An aspartate, set in a loop among other acidic side chains, is the most distinctive residue of this site. It belongs to our target, a two-component response regulator from Sporocytophaga, of which the sequence here may be just one domain.

The target sequence: MEKFKSILLIEDDDICNFITTKFFSRYQISEQLHSVKDGEQALDFLRSQNDKPSFPQIILLDLFMPIMDGFEFLEEFNQIKGSLCQSPEIIVLTVTTRNKDLERAKNLGVKTILHKPFNHSYIVHLKTLIPKTNN

The starting binder, an 83-residue minibinder: SEEIEEMLRIFEEEYKKIPEDASLEQFYLMLEKLGKNSISDYREILKKQGVPKEEIKKKLKELKKKLDKKKKELLKEHMKKNQ

Structure prediction before any mutation:
């Protein structure tokens, strides 16, 4: 069964982290699921895993976090993405319904915003993003 | 701080608007939404006040710790009501 090799979850809430991790385990969507609690840790992870098999193919990003929030992460990511060996897909996963926050994320280059809770249709969508084995 | 206590007071006023018959998952997601909004709102207040970035991080970490404690208490209480 095709899976992502690596997904990065950026989520500061322990309960949400647990729920998301259990959901991904149930559907067996990735070989590795890494989690960090803020944007600074996320940037550190991306730099340390650059050009390695553990580099994430998908980043699930929460917008509101206390250290470096998701907007700050997006700004910093946009500055470094040209130097990365891989181009991860960033997907915002959020509880917010404030239009200003959603538009701000889109203006920073986010193409996909999913609202909590996870559901089966989100898994179907994520599976379309799994790189195909052509070799 | 007095600012963090005011943010907590607002959070406590808002959570009472969550339906008492909400499912456990719905109740928690609504608490998360309120907590995330509190963090976002406080960050903007601190930025407008010109607070240095490292001090903003410290204040938001303190707020998050108190919000997490309160969310856990409210979640436990909701579980008891809906058992």
């Amino acid at each position: 069964m095709e899976k992502f090799k690596s997904i990065l979850l950026i989520e500061d809430d322990d309960i949400c982290n647990f729920i998301t991790t259990k959901f991904f385990s149930r559907y067996q969507i990735s070989e590795q699921l890494h989690s960090v609690k803020d944007g600074e840790q996320a940037l550190d992870f991306l730099r340390s895993q650059n050009d390695k098999p553990s580099f994430p193919q998908i980043i699930l990003l929460d917008l509101f976090m206390p250290i470096m929030d998701g907007f700050e992460f997006l700004e910093e990511f946009n500055q470094i993405k040209g130097s990365l060996c891989q181009s991860p897909e960033i997907i915002v996963l959020t509880v917010t319904t404030r239009n200003k926050d959603l538009e701000r994320a889109k203006n920073l280059g986010v193409k996909t915003i999913l609202h909590k809770p996870f559901n089966h249709s989100y898994i179907v969508h994520l599976k379309t993003l799994i790189p195909k084995t052509n070799n | 701080s007095e600012e963090i206590e005011e943010m907590l007071r607002i959070f406590e006023e808002e959570y009472k608007k969550i339906p008492e018959d909400a499912s456990l998952e719905q109740f928690y997601l609504m608490l998360e939404k309120l907590g995330k909004n509190s963090i976002s709102d406080y960050r903007e207040i601190l930025k407008k006040q010109g607070v240095p970035k490292e001090e903003i991080k410290k204040k938001l970490k303190e707020l998050k710790k108190k919000l997490d404690k309160k969310k856990k208490e409210l979640l436990k209480e909701h579980m008891k009501k809906n058992q």

All structures and effects on binding below are computed, so treat them as plausible estimates rather than measurements.

The binder meets the target with its second and third helices. From helix 2, Lys36 forms salt bridges with that aspartate, Asp62, and with the target's Glu11 and Asp12. Helix 3 lies against the target loop carrying Pro66 and Ile67. Each candidate is made from, and compared with, the best design so far, which we call the parent sequence.

We begin with E25Q, which leaves the predicted hold on the target neither tighter nor looser. On helix 2, glutamate and glutamine alike only graze the target's Pro117, so the charge appears to matter little. The parent sequence stays.

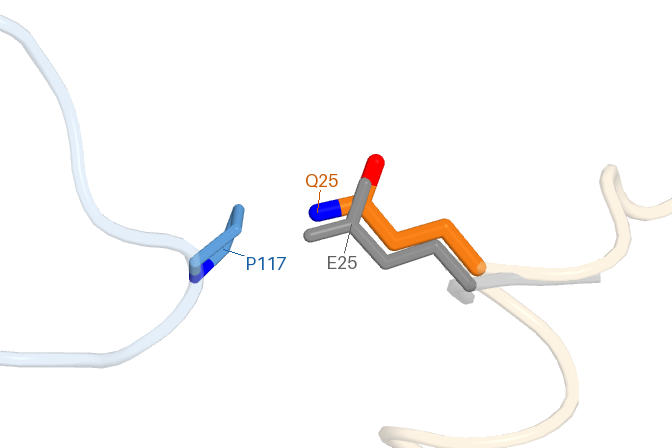
E25Q beside target Pro117, with the old side chain in gray, the new one in orange and the target in blue. These views use one predicted model apiece and draw its polar contacts as dashes; the description keeps to bonds found in a majority of the models.

With the parent sequence as the baseline, N37Y/K71M raises predicted affinity. On helix 2, Asn37 rests only against the target's Arg98. Tyrosine also reaches target Phe64 and Thr96, and hydrogen-bonds to Thr96 and the backbone of Thr97. On helix 3, Met71 gives up the lysine's salt bridge to target Asp13, while binder Lys64 gains one. A ring with a polar tip plausibly suits this mixed aromatic and polar patch, although the two edits are not tested separately. Both are carried forward.

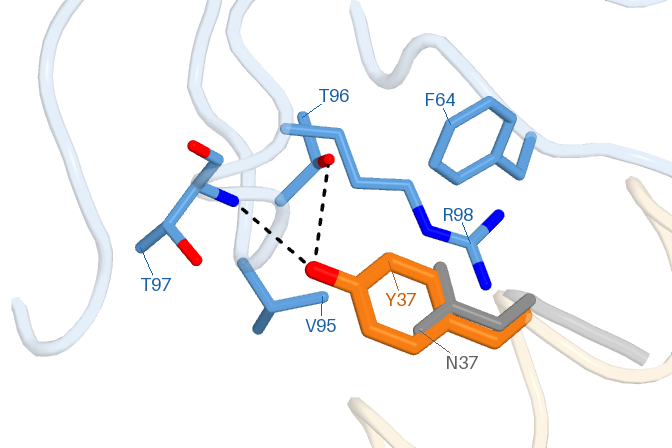
N37Y among target Phe64, Thr96, Thr97 and Arg98.

Once D41I/K61Q is made, the modelled interaction is undermined. Asp41 on helix 2 pairs with the target's Arg98, whereas isoleucine finds no lasting partner. On helix 3, Gln61 touches target Ile67 just as lysine does. Binder Lys36 also loses its salt bridge to target Asp12. The missing charge pairs are a likely cause, but either edit could contribute, and neither is kept.

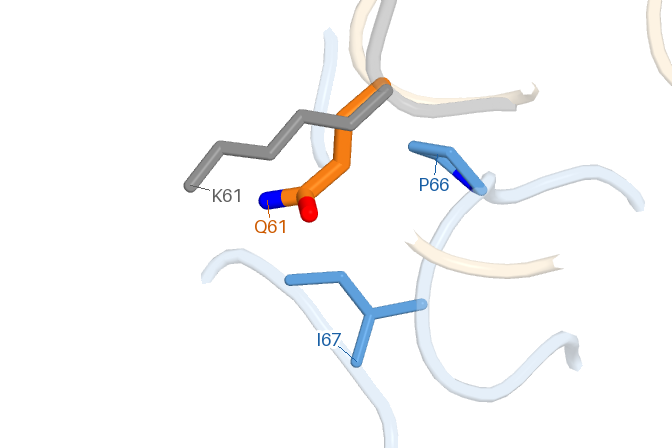
K61Q next to target Pro66 and Ile67.

The Y28F/Y37Q candidate's predicted grip is looser than before. On helix 2, Phe28 still lies against the target helix bearing Ile15, Cys16 and Ile19, but without a hydroxyl it loses the hydrogen bonds to target Asp13 and the Cys16 backbone. Gln37 keeps only target Arg98, letting go of Phe64, Thr96 and Thr97. Both edits remove contacts, so this comparison alone cannot divide the cost. Both tyrosines stay.

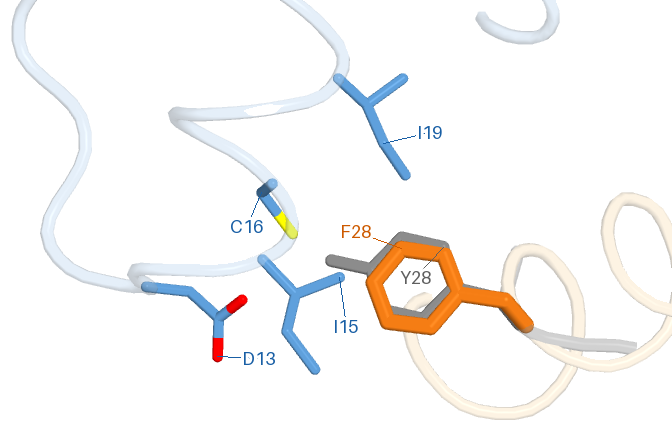
Y28F facing target Asp13, Ile15, Cys16 and Ile19.

The next edit is E32L, and its computed effect is a tighter hold. Glu32 on helix 2 makes a salt bridge with the target's Lys116, but also sits close to the negative charges of target Glu11 and Asp62. Leucine gives up the bridge and settles against target Asp13 and Val95. We can infer that relief from repulsion, together with nonpolar packing, outweighs the lost pair. Always judge a salt bridge along with its neighbours. Leu32 joins the parent sequence.

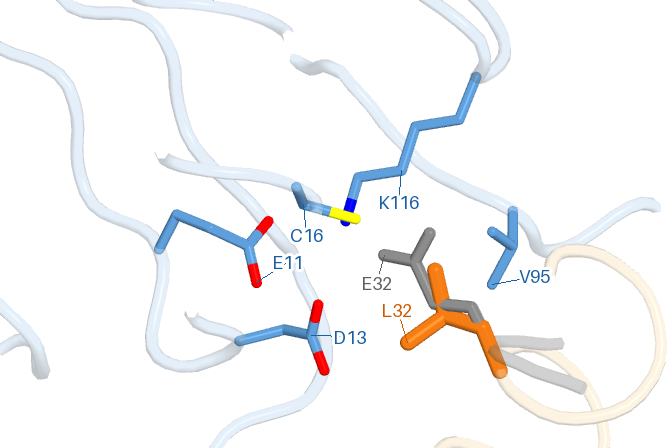
E32L surrounded by target Glu11, Asp13, Cys16, Val95 and Lys116.

Against this new baseline, S40E keeps predicted affinity where it is. Both side chains reach from helix 2 to the target's Phe64. Glutamate also touches target Asp69, bringing like charges together, and binder Lys47 loses a salt bridge to target Glu72. Extra contact may offset poorer electrostatics. Serine is retained.

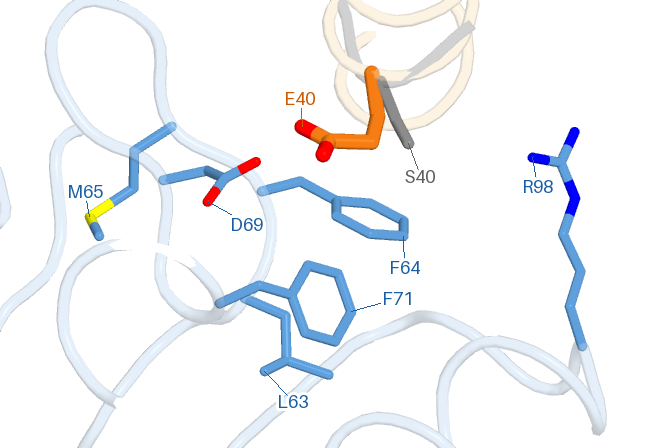
S40E near target Phe64, Met65, Asp69 and Arg98.

With L60V, the predicted interaction is severely undermined. Leu60 on helix 3 leans on the target's Pro66, and so does valine. The losses appear elsewhere: binder Lys61 leaves target Ile67, and binder Tyr28 and Lys33 lose hydrogen bonds to the target's Cys16 backbone and Thr97, respectively. Valine is shorter and less comfortable in a helix, so it may shift how the binder sits, but the local contact does not explain so large a drop. Leucine stays.

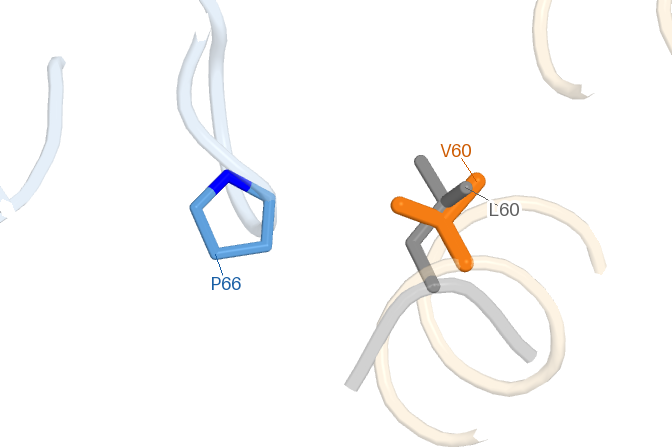
L60V against target Pro66.

The Y28W/L32I/K57N candidate is expected to grip more loosely than the parent sequence. Trp28 covers target Ile15, Cys16 and Ile19 but makes none of tyrosine's hydrogen bonds. Ile32 touches target Cys16 in place of Asp13 and Val95. On helix 3, Asn57 stays against target Ile67 but forfeits the salt bridge to target Glu40. Any of these could matter, and all are discarded.

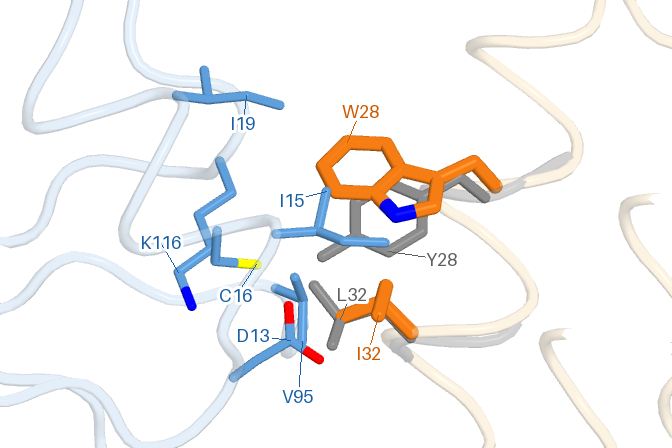
Y28W/L32I with target Asp13, Ile15, Cys16, Ile19 and Val95.

For Y28F/L74A, computed affinity shows no real departure from the parent sequence, which stands. Phe28 again loses the hydrogen bonds while staying on target Ile15 and Cys16. Position 74 on helix 3 has no persistent contact with either side chain. The hydroxyl therefore looks dispensable, which suggests that Y37Q is the costlier half of Y28F/Y37Q.

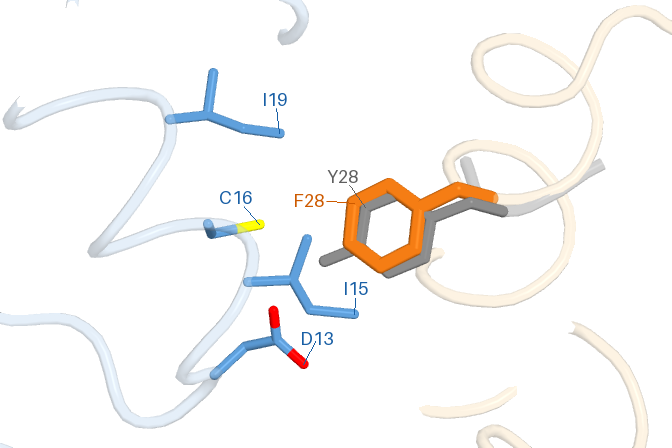
Y28F alongside target Asp13, Ile15, Cys16 and Ile19.

Modelled in complex with the target, the K64R candidate seems a weaker binder. Lys64 on helix 3 lies against target Asp12 and Pro66 and forms a salt bridge with Asp12. Arginine bridges to target Asp13 as well, yet loses the close packing on Asp12, and binder Tyr28 loses its bond to the target's Cys16 backbone. Perhaps the broader head group fits less well, despite the added charge pair. We keep lysine.

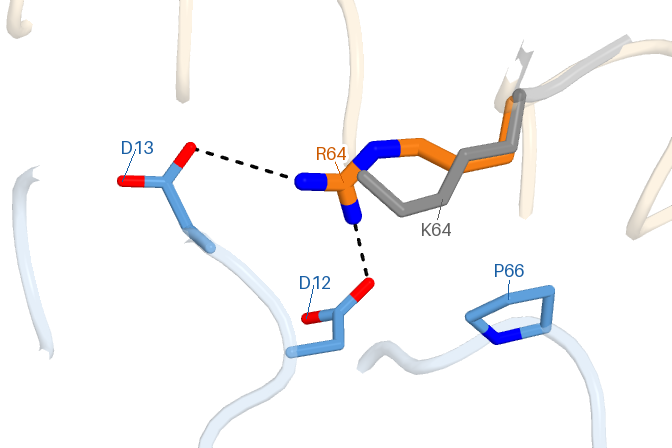
K64R beside target Asp12, Asp13 and Pro66.

Now take K36R/K61Y, which makes the predicted hold far looser. Arg36 preserves the salt bridges to target Glu11, Asp12 and Asp62, but loses lysine's packing against Asp62 and Val95 and its hydrogen bond to the Phe64 backbone. Tyr61 comes away from target Ile67, and several polar contacts elsewhere disappear. The acidic cluster may select for shape as well as charge, though the edit at position 61 could share the blame. Neither is adopted.

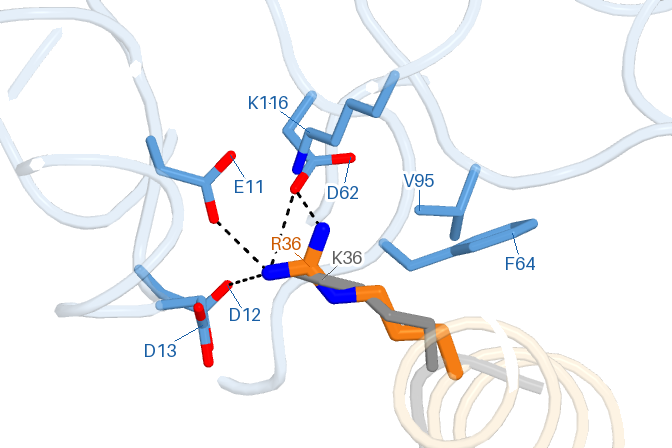
K36R among target Glu11, Asp12, Asp62, Phe64 and Val95.

Relative to the parent sequence, Y37H/R43Y sharply lowers predicted affinity. His37 still hydrogen-bonds to target Thr96 and touches Arg98, but the smaller ring misses Phe64 and the Thr97 backbone. Further along helix 2, Arg43 pairs with target Asp69 and Glu72 and hydrogen-bonds to the Met65 backbone, while tyrosine sustains none of this. Weakening neighbouring anchors together probably accounts for the large effect, and the candidate is dropped.

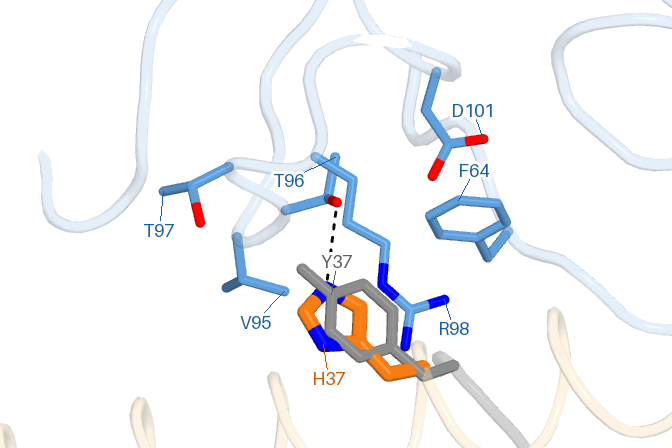
Y37H near target Phe64, Thr96, Thr97 and Arg98.

Once L29F/K33R/K61M is made, the modelled interaction is strengthened. On helix 2, Leu29 touches only the target's Pro117, whereas phenylalanine spans Ile19, Lys116 and Pro117. Arg33 stays on target Val95 but loses lysine's hydrogen bond to Thr97. Met61 contacts target Pro66 in addition to Ile67. Wider nonpolar coverage is a reasonable explanation, though no single edit can claim it. All three enter the parent sequence.

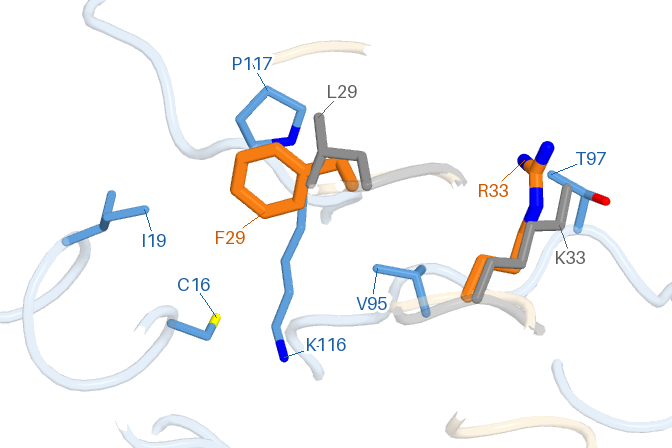
L29F/K33R with target Ile19, Val95, Thr97, Lys116 and Pro117.

The R33K/K72A/L74A candidate's computed grip is no tighter or looser than before. Lys33 recovers the hydrogen bond to target Thr97, while binder positions 72 and 74 on helix 3 have no regular partner before or after. Since going back to lysine has no apparent cost, the preceding gain more likely comes from Phe29, Met61 or both. The parent sequence keeps Arg33 and takes neither alanine.

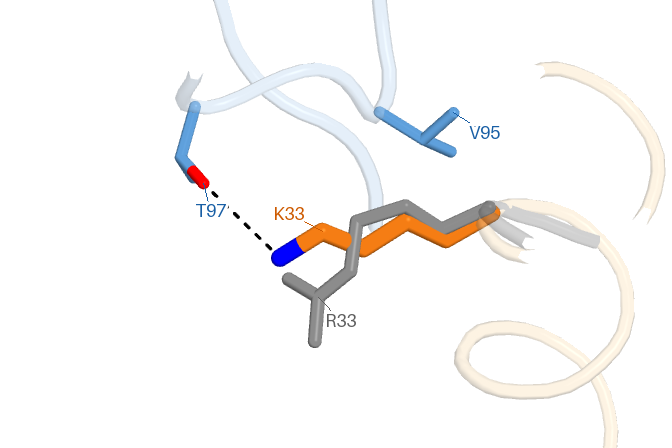
R33K next to target Val95 and Thr97.

For Y28F/K59L, predicted affinity is level with the parent sequence. Phe28 retains the packing on target Ile15, Cys16 and Ile19 without the hydrogen bonds, and neither lysine nor leucine at position 59 on helix 3 engages the target. Again the ring seems to do the work at position 28. These edits are not carried forward.

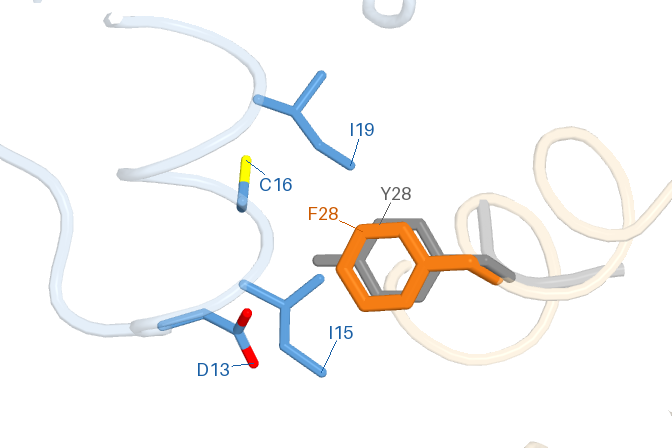
Y28F set against target Asp13, Ile15, Cys16 and Ile19.

Modelled on its own, L74A seems to make no difference to binding. Neither side chain holds on to the target, and a new salt bridge between binder Lys64 and target Asp13 brings no evident benefit. This supports reading L74A as a bystander in the earlier combinations. The parent sequence is unchanged.

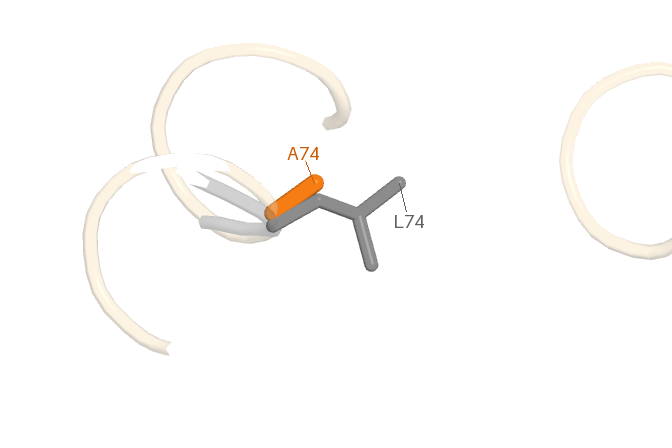
L74A on the binder, with no target residue near enough to draw.

The edits Y28F/Y42L leave the expected hold neither tighter nor looser. Phe28 once more sheds its polar contacts and stays on the target helix. Position 42 lies on helix 2 between Asp41 and Arg43, which both meet the target, yet it makes no stable contact as either residue. Recall that consecutive side chains point in different directions around a helix. Neither edit is kept.

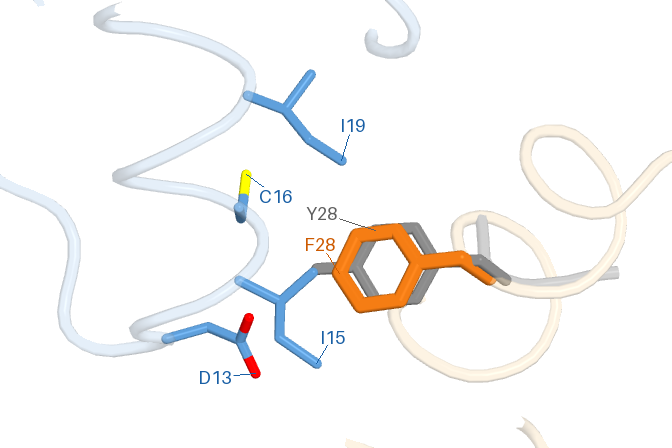
Y28F shown with target Asp13, Ile15, Cys16 and Ile19.

Compared with the parent sequence, E25K/S38A keeps predicted affinity at baseline. Lys25 rests more fully on the target's Pro117 than glutamate does, and position 38 on helix 2 stays out of steady contact. Binder Arg33 gains a hydrogen bond to the target's Val95 backbone, to no apparent effect. Position 25 thus seems to tolerate negative, neutral and positive side chains. The parent sequence stands.

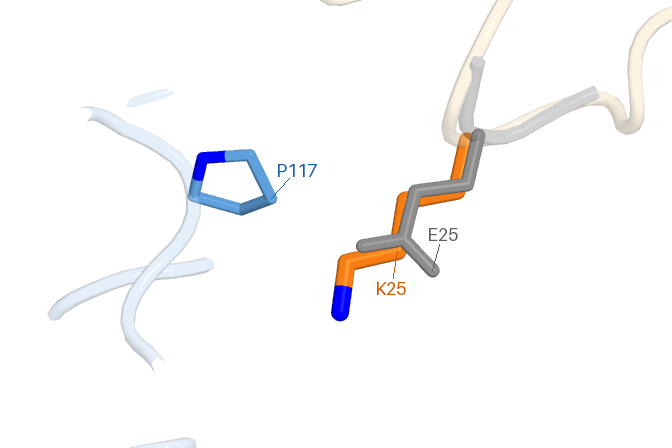
E25K beside target Pro117.

Once L32Q/R33F/L75V is made, the predicted interaction is greatly undermined. In the parent sequence, Leu32 nestles against target Asp13, Cys16 and Val95, Arg33 also meets Val95, and Leu75 on helix 3 just brushes target Ile15. The edited binder cannot be placed reliably on the target, so there are no new contacts to read. Putting polar glutamine in a packed position may hurt, but that is conjecture. The candidate is set aside.

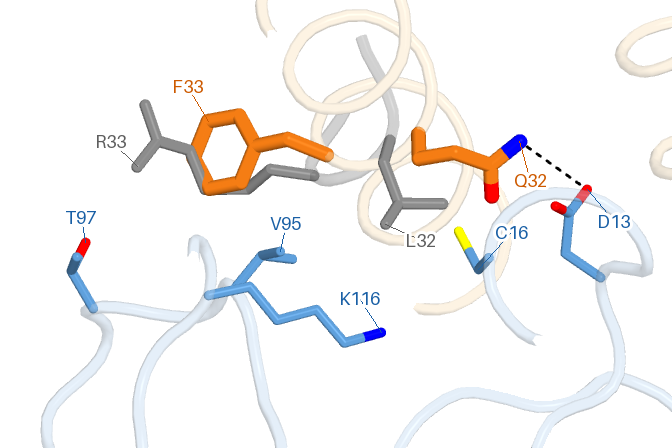
L32Q/R33F with target Asp13, Cys16, Val95, Thr97 and Lys116.

The best design overall carries L29F/E32L/K33R/N37Y/K61M/K71M. It is predicted to bind far better than the starting binder, and its interface is modelled with confidence.

Its sequence: SEEIEEMLRIFEEEYKKIPEDASLEQFYFMLLRLGKYSISDYREILKKQGVPKEEIKKKLMELKKKLDKKMKELLKEHMKKNQ

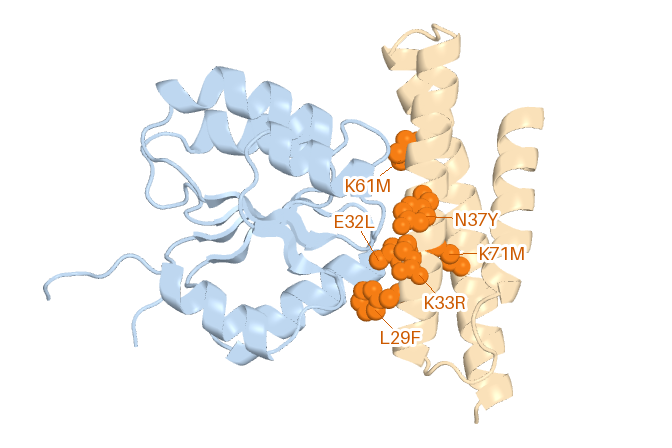
The whole final complex, with the target in pale blue, the binder in pale orange and the side chains that differ from the start as orange spheres.

What does this target want from a binder? On helix 2, the predictions favor lysine at 36 for the target's acidic Glu11, Asp12 and Asp62, with uncharged leucine nearby at 32. They favor tyrosine at 37, spanning target Phe64 and the Thr96 loop, and aromatic rings at 28 and 29 over target Ile15, Ile19 and Pro117, with either tyrosine or phenylalanine serving at 28. Binder Asp41 and Arg43 supply complementary charges, the first to target Arg98 and the second to target Asp69 and Glu72. On helix 3, the preferred arrangement puts Leu60 and Met61 on the target's Pro66 loop, flanked by Lys57 and Lys64, which pair with target Glu40 and Asp12.

The predictions argue most directly against glutamate at binder position 32, valine at 60 and arginine at 64. With less certainty, because other edits come along, they also disfavor arginine at 36, smaller polar residues at 37, and giving up the charges at 41, 43 or 57. Binder positions 25, 38, 42, 59, 72 and 74 appear tolerant of the edits tried. Within the interface, even a conservative swap can carry a large predicted cost.